The target was a STAS domain-containing protein from Streptomyces, possibly a single domain of it: MPDSVSRPTCIVEQYTSEGSWVVVVRGDLDMDTVPALREAMERAASALPVLILDVSEVSFADSTALNLLLRIHQTTTLRIAAAPAQMLRMLEVTGTDQVLNLYPSTEQACAATTR

The starting binder was a nanobody of 122 residues: QVQLQESGGGLVQAGGSLRLSCAASGTTISIYGTGWYRQAPGKERELVASILRGGFTFYADSVKGRFTISRDNAKNTVYLQMNSLKPEDTAVYYCAVNERPRGTYGPPEKYWGQGTQVTVSS

Predicted structure:
Amino acid sequence: MPDSVSRPTCIVEQYTSEGSWVVVVRGDLDMDTVPALREAMERAASALPVLILDVSEVSFADSTALNLLLRIHQTTTLRIAAAPAQMLRMLEVTGTDQVLNLYPSTEQACAATTR
Amino acid sequence: QVQLQESGGGLVQAGGSLRLSCAASGTTISIYGTGWYRQAPGKERELVASILRGGFTFYADSVKGRFTISRDNAKNTVYLQMNSLKPEDTAVYYCAVNERPRGTYGPPEKYWGQGTQVTVSS
């Protein structure tokens, strides 16, 4: 539920590391929080070639969120880092785990080489 | 060895329809991500539609509402129904499969078919 001075967001932190843009998210990724996340991810994708989404504290992602991740995946190098077990299960049930680039930690996602 | 064979391309007038098929062997499309890509002359290859293990589908904005991806698991075949075709849909259409063993990391392996030409005349 948004408050009077802000809209809902799942974004906790954003920073750059060695040519990658890192977006850290927490909680629910759903129709309420996705608009702000989409804007941040689109800005990051236009600015740097690699976008890392740290999902370590994500508790829930719905189909709106998964569609966003798949869309961004087509336009940039998107790396999903540190997915907790329940997020991995959501990705597995939908099959998005077969498409998205998954890494066990943000550090490993930052260190990965494309190709 | 993963092999993907596209068929169903051809010449069609604008507003018409075509149905593409991609028969797969050496992989199980009900387990892995499968999709259609297209490449027009002078352009980069772009994703058109995907169908994933759970039946989850994704469509490029340019084809939403006009194209439908589907799968027949018994035939290990994925289809693309293309309706209301436009000249800008003219391209070589490629089938692809993404494979990653469960519980592994990094990008999935991607395998491509040889492509089928779709030409839409005005």

The site comprised a helical face carrying target L66, L70, R71 and Q74, and a stretch from E92 to P104 that ran from helix into strand. The binder's CDR2 loop lay against the helices, while CDR1 met target Q98 and CDR3 reached along the strand. Residues are numbered sequentially along each chain, not by an antibody scheme. All structures and binding effects were computed rather than measured, and could be mistaken.

The first design made E99->R in CDR3, where the glutamate had only grazed target Q98. Computed binding went up, and this became the running best. The arginine was just as marginal a contact, while binder F56 traded target T94 for N67. A positive charge may have suited a site bearing acidic E92 and D97, but no direct contact explained the gain.

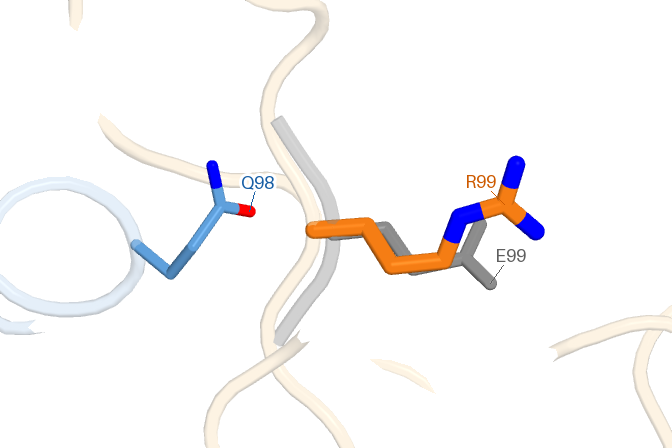
E99->R beside target Q98, with the old side chain gray, the new one orange and the target blue. Each close-up shows one of several predicted models, with close polar atoms joined by dashes; a bond that most other predictions lack is treated as absent in the text.

The second design combined G54->N + R99->K + G106->A. The glycines had made backbone hydrogen bonds to target T94 and L102, respectively, and the arginine had brushed target Q98. The predicted effect was strongly negative. Both bonds disappeared, as did a salt bridge from binder R53 to target D97. Glycine allows backbone shapes that other residues resist, which may have mattered, although the three effects could not be separated.

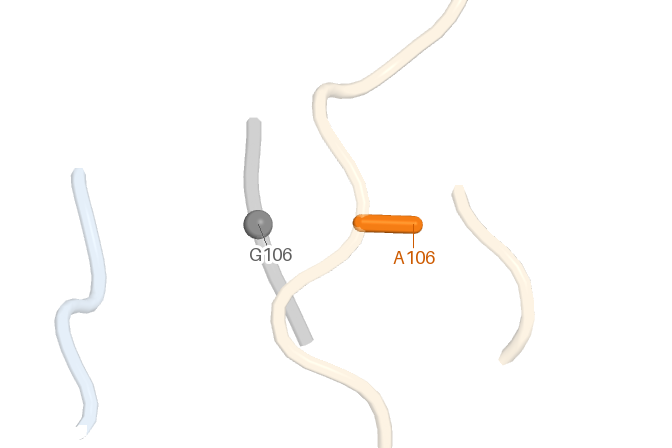
G106->A, with the old binder laid onto the new pose and no target residue near enough to draw.

L52->Y changed a CDR2 leucine that rested on target G95 and T96. It was predicted to be harmful and was dropped. The tyrosine touched target L70, T96 and V99, and binder F56 shifted from target N67 to T96. The larger ring reached further, but perhaps fitted poorly among its neighbours in this version of the binder.

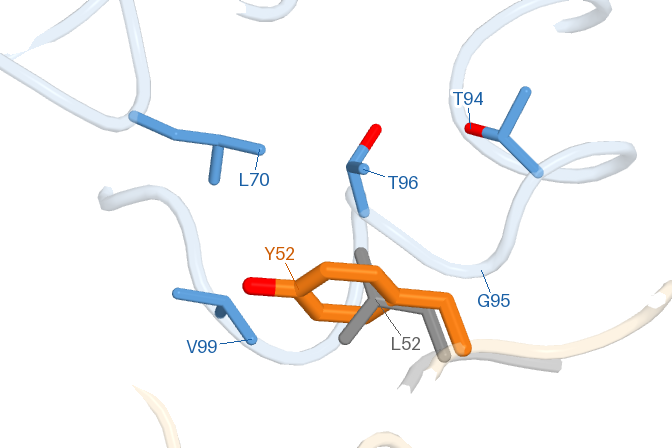
L52->Y among target L70, T94, G95, T96 and V99.

T28->I altered a CDR1 threonine that had no lasting contact with the target. Computed binding stayed about level, and the running best was unchanged. The isoleucine found no partner either, as expected of a position outside the interface.

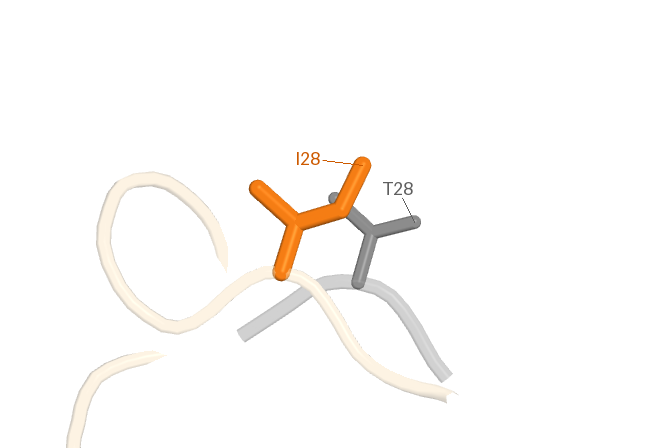
T28->I, with no target residue close enough to show.

R102->Q replaced a CDR3 arginine that formed a salt bridge with target E92. The mutation was predicted to be harmless, though it was not kept. Glutamine still lay against E92, suggesting that the charge pair had added little, as is common where water competes for both partners.

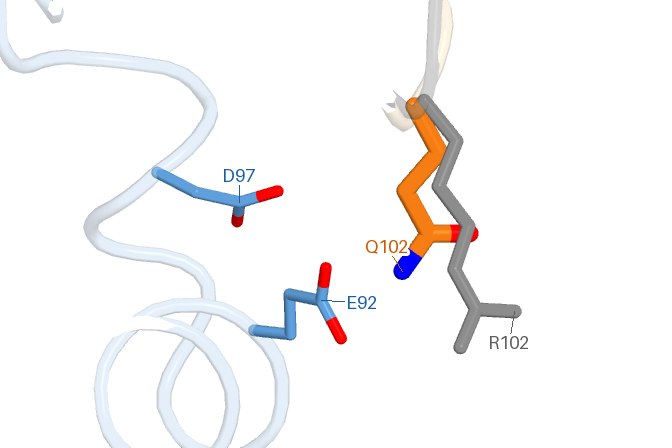
R102->Q near target E92 and D97.

N98->T changed a CDR3 asparagine in faint contact with target Q98 and V99. The design was more likely to bind, by the model, and T98 joined R99 in the running best. The threonine hydrogen-bonded to the backbone of target Q98. This bond plausibly outweighed the contacts that binder F56 and F58 lost with target N67 and Q74.

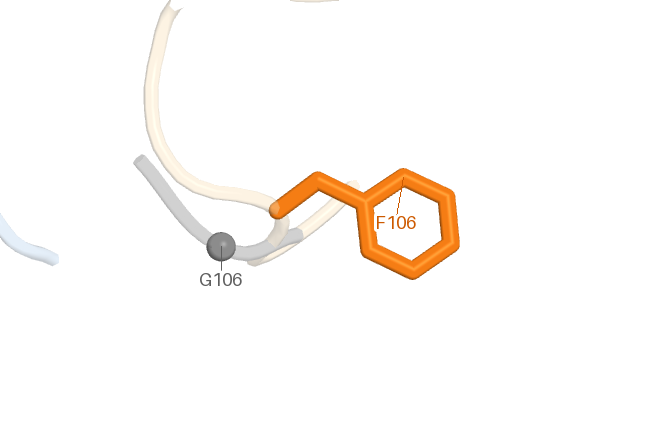
N98->T beside target Q98 and V99.

In I31->N + P108->E, the CDR1 isoleucine had skimmed target Q98, and the CDR3 proline had sat against target Q98, V99 and L100. Computed binding went down sharply. Both new residues made only glancing contacts, and binder Y32 and T98 lost their hold on target Q98. Putting a flexible, charged side chain in place of a rigid ring beside nonpolar residues was a likely cause, though neither mutation was tried alone.

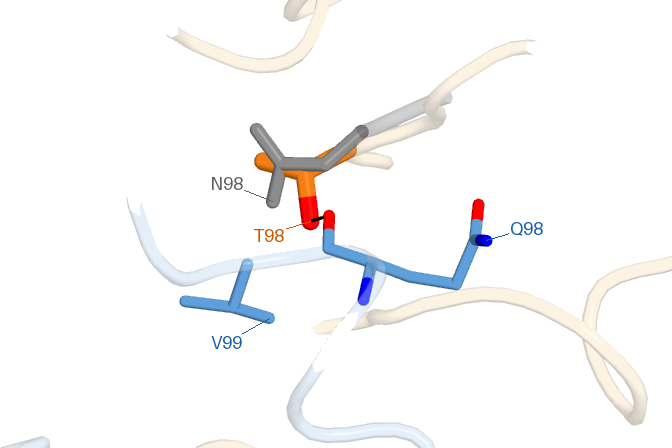
P108->E with target H73, Q98, V99, L100 and N101.

The next design was F58->E + R100->Y. The phenylalanine had covered target N67, L70 and R71, while the arginine had hydrogen-bonded to target D97, Q98 and L100 and touched L102. The pair was predicted to be very harmful. The binder could no longer be placed reliably, so no new contacts could be read. Two anchors, one hydrophobic and one polar, had probably been removed together.

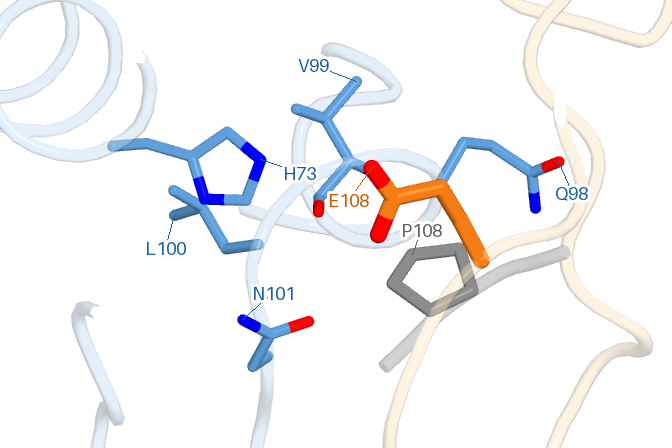
R100->Y laid onto the earlier design's pose, with target D97, Q98, L100, N101 and L102.

L52->Y was then made in the binder carrying T98, where the leucine still lay on target G95 and T96. The predicted effect was strongly negative. Tyrosine kept both contacts and added target L70 and V99, while binder P108 parted from target L100. The ring may have strained the fit elsewhere, but the contacts did not explain so large a drop.

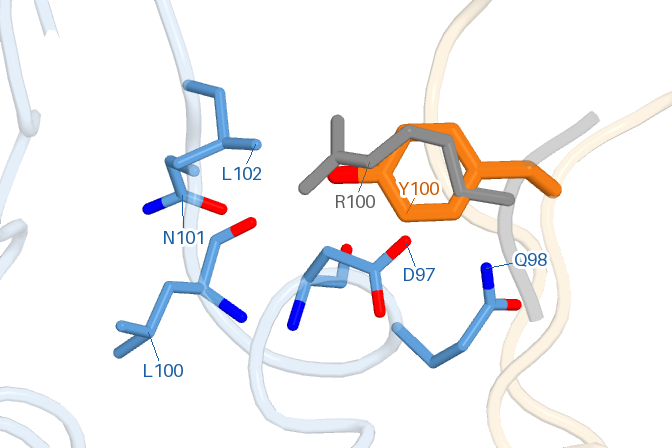
L52->Y against target L70, T94, G95, T96 and V99.

I31->V shortened the CDR1 side chain at the fringe of target Q98. Computed binding hardly moved, and the isoleucine stayed. Valine made the same light contact, so the missing methyl group had apparently done little.

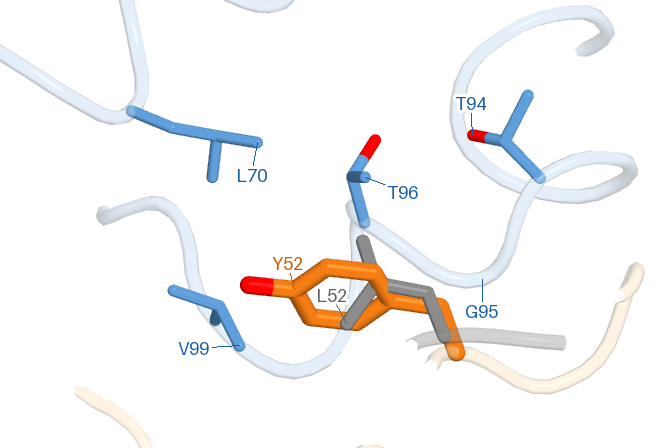
I31->V alone could be compared here.



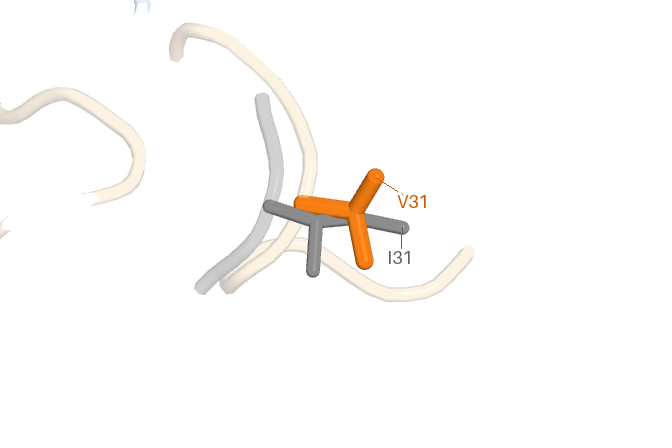
I31->V, with no target residue near enough to draw.

T28->I + Y32->S changed two CDR1 residues, a threonine clear of the target and a tyrosine leaning on target Q98. The pair was predicted to be helpful and entered the running best. The isoleucine remained out of contact, and the serine only grazed Q98. Since T28->I had been neutral earlier, the smaller residue at position 32 was the likelier contributor, perhaps by relieving crowding, although no new contact accounted for the gain.

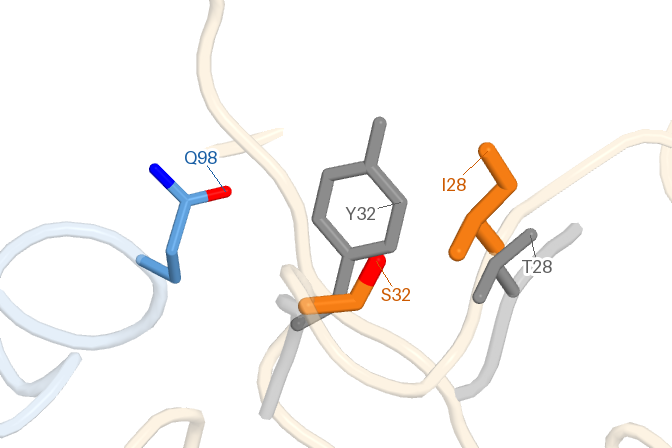
T28->I + Y32->S, shown with target Q98.

In R53->Y + Y105->M, the CDR2 arginine had hydrogen-bonded to the backbone of target E92, and the CDR3 tyrosine had lain across target L102, Y103 and P104. The design was far less likely to bind, by the model. The new tyrosine touched target E92, V93 and G95 without that bond, while methionine kept the old partners and added target L88. Binder R102 also gained contacts. These additions apparently could not replace the arginine, the flat ring, or both.

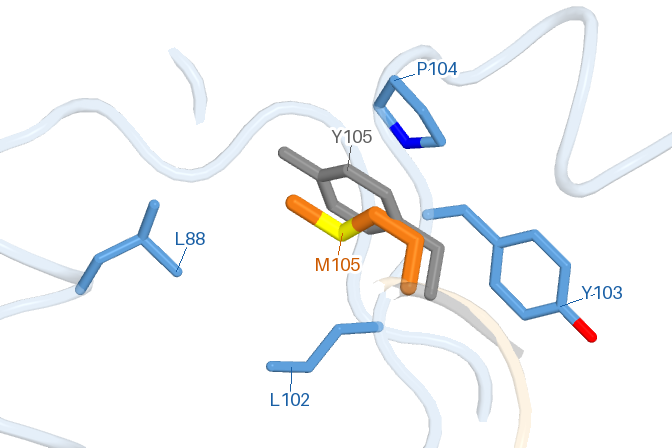
Y105->M with target L88, L102, Y103 and P104.

G33->A + L52->Y + T104->I involved all three loops. The glycine had brushed target Q98 and V99, the leucine had rested on target G95 and T96, and the threonine had lacked a stable partner. Computed binding went up, and all three mutations were carried forward. The alanine's backbone hydrogen-bonded to target Q98, the tyrosine added target L70 and V99, and the isoleucine met target D97 and L102. Binder G54 regained its bond to target T94, although binder T98 lost its hydrogen bond and R102 its salt bridge. As the tyrosine had twice been unfavourable alone, its companions presumably either accommodated it or outweighed its cost.

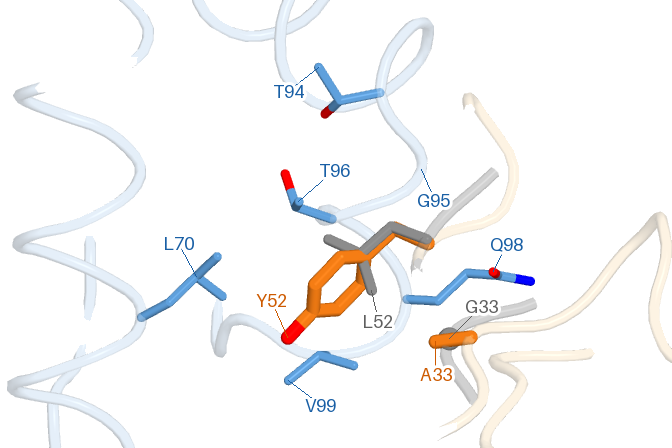
G33->A + L52->Y with target L70, T94, G95, T96, Q98 and V99.

Y52->L + G54->P + Y105->L followed. Binder Y52 had spanned target L70, G95, T96 and V99, G54 had bonded to target T94, and Y105 had covered target L102 to P104. The predicted effect was large and negative. Position 52 lost target L70 and V99, position 105 lost target Y103, and binder R100 gave up bonds to the backbone of target Q98 and V99. Proline, which restricts the backbone and lacks an amide hydrogen, made no lasting contact. Any of these losses could have contributed.

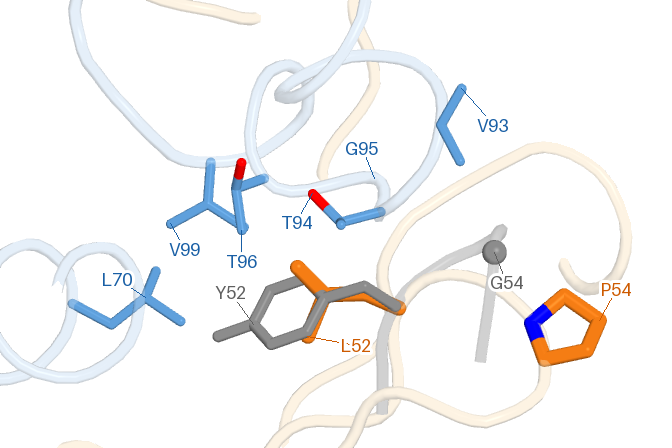
Y52->L + G54->P with target L70, V93, T94, G95, T96 and V99.

F58->M replaced the CDR2 ring lying over target N67, L70 and R71. Computed binding went down. Methionine held L70 and R71 but not N67, and binder F56 slipped off target S63. A flexible chain probably covered this helical face less well than a broad, rigid ring.

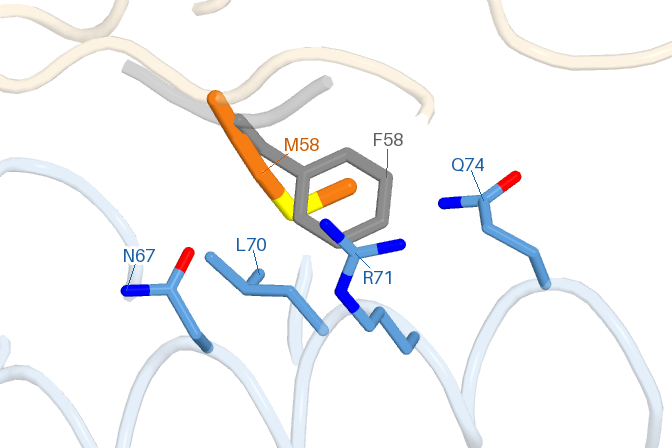
F58->M beside target N67, L70, R71 and Q74.

G54->F changed the glycine whose backbone paired with that of target T94. It was predicted to be harmful. The ring reached target V93, but the backbone bond vanished and binder F56 left target L70. Asparagine and proline had also lacked this bond, suggesting that the loop needed glycine's small size or flexibility to approach so closely.

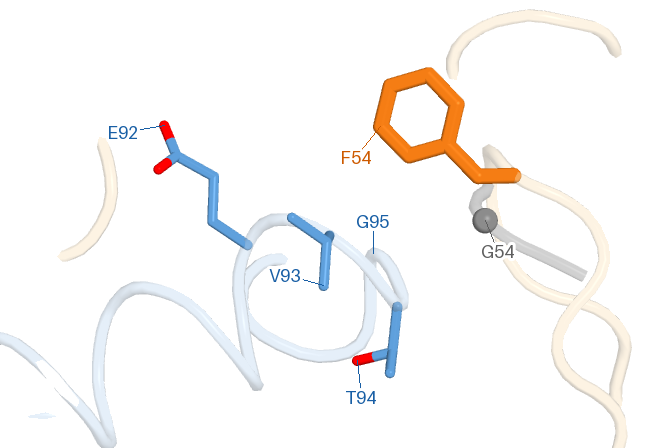
G54->F near target E92, V93, T94 and G95.

The best design overall carried T28->I + Y32->S + G33->A + L52->Y + N98->T + E99->R + T104->I. Its interface was confidently modelled, and it was predicted to be far more likely to bind than the start: QVQLQESGGGLVQAGGSLRLSCAASGTIISISATGWYRQAPGKERELVASIYRGGFTFYADSVKGRFTISRDNAKNTVYLQMNSLKPEDTAVYYCAVTRRPRGIYGPPEKYWGQGTQVTVSS

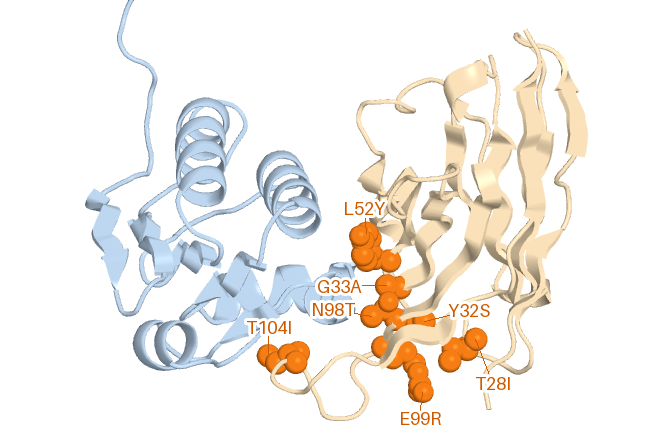
The final complex, with the target pale blue, the binder pale orange and the side chains that differ from the start as orange spheres.

Against this target, the predictions favoured aromatic cover of the helical face by binder F56 and F58, with glycine at 54 to approach the backbone of target T94. They also favoured hydrogen bonds to the target's backbone, from binder R53 at target E92 and from binder R100 along target D97 to L100. Binder I104 and Y105 supplied nonpolar surface around target L102. Positions 53, 100, 104 and 105 were changed only in combinations, so their individual worth remained uncertain.

Near target Q98 and V99, the preferred binder had compact residues at 32, 33 and 98, arginine rather than glutamate at 99, and proline at 108. Tyrosine at 52 appeared in an improved design only alongside A33 and I104. The predictions argued against replacing binder glycine 54 or 106, against putting glutamate on the nonpolar contacts at 58 or 108, and against adding bulk merely to touch more of the target.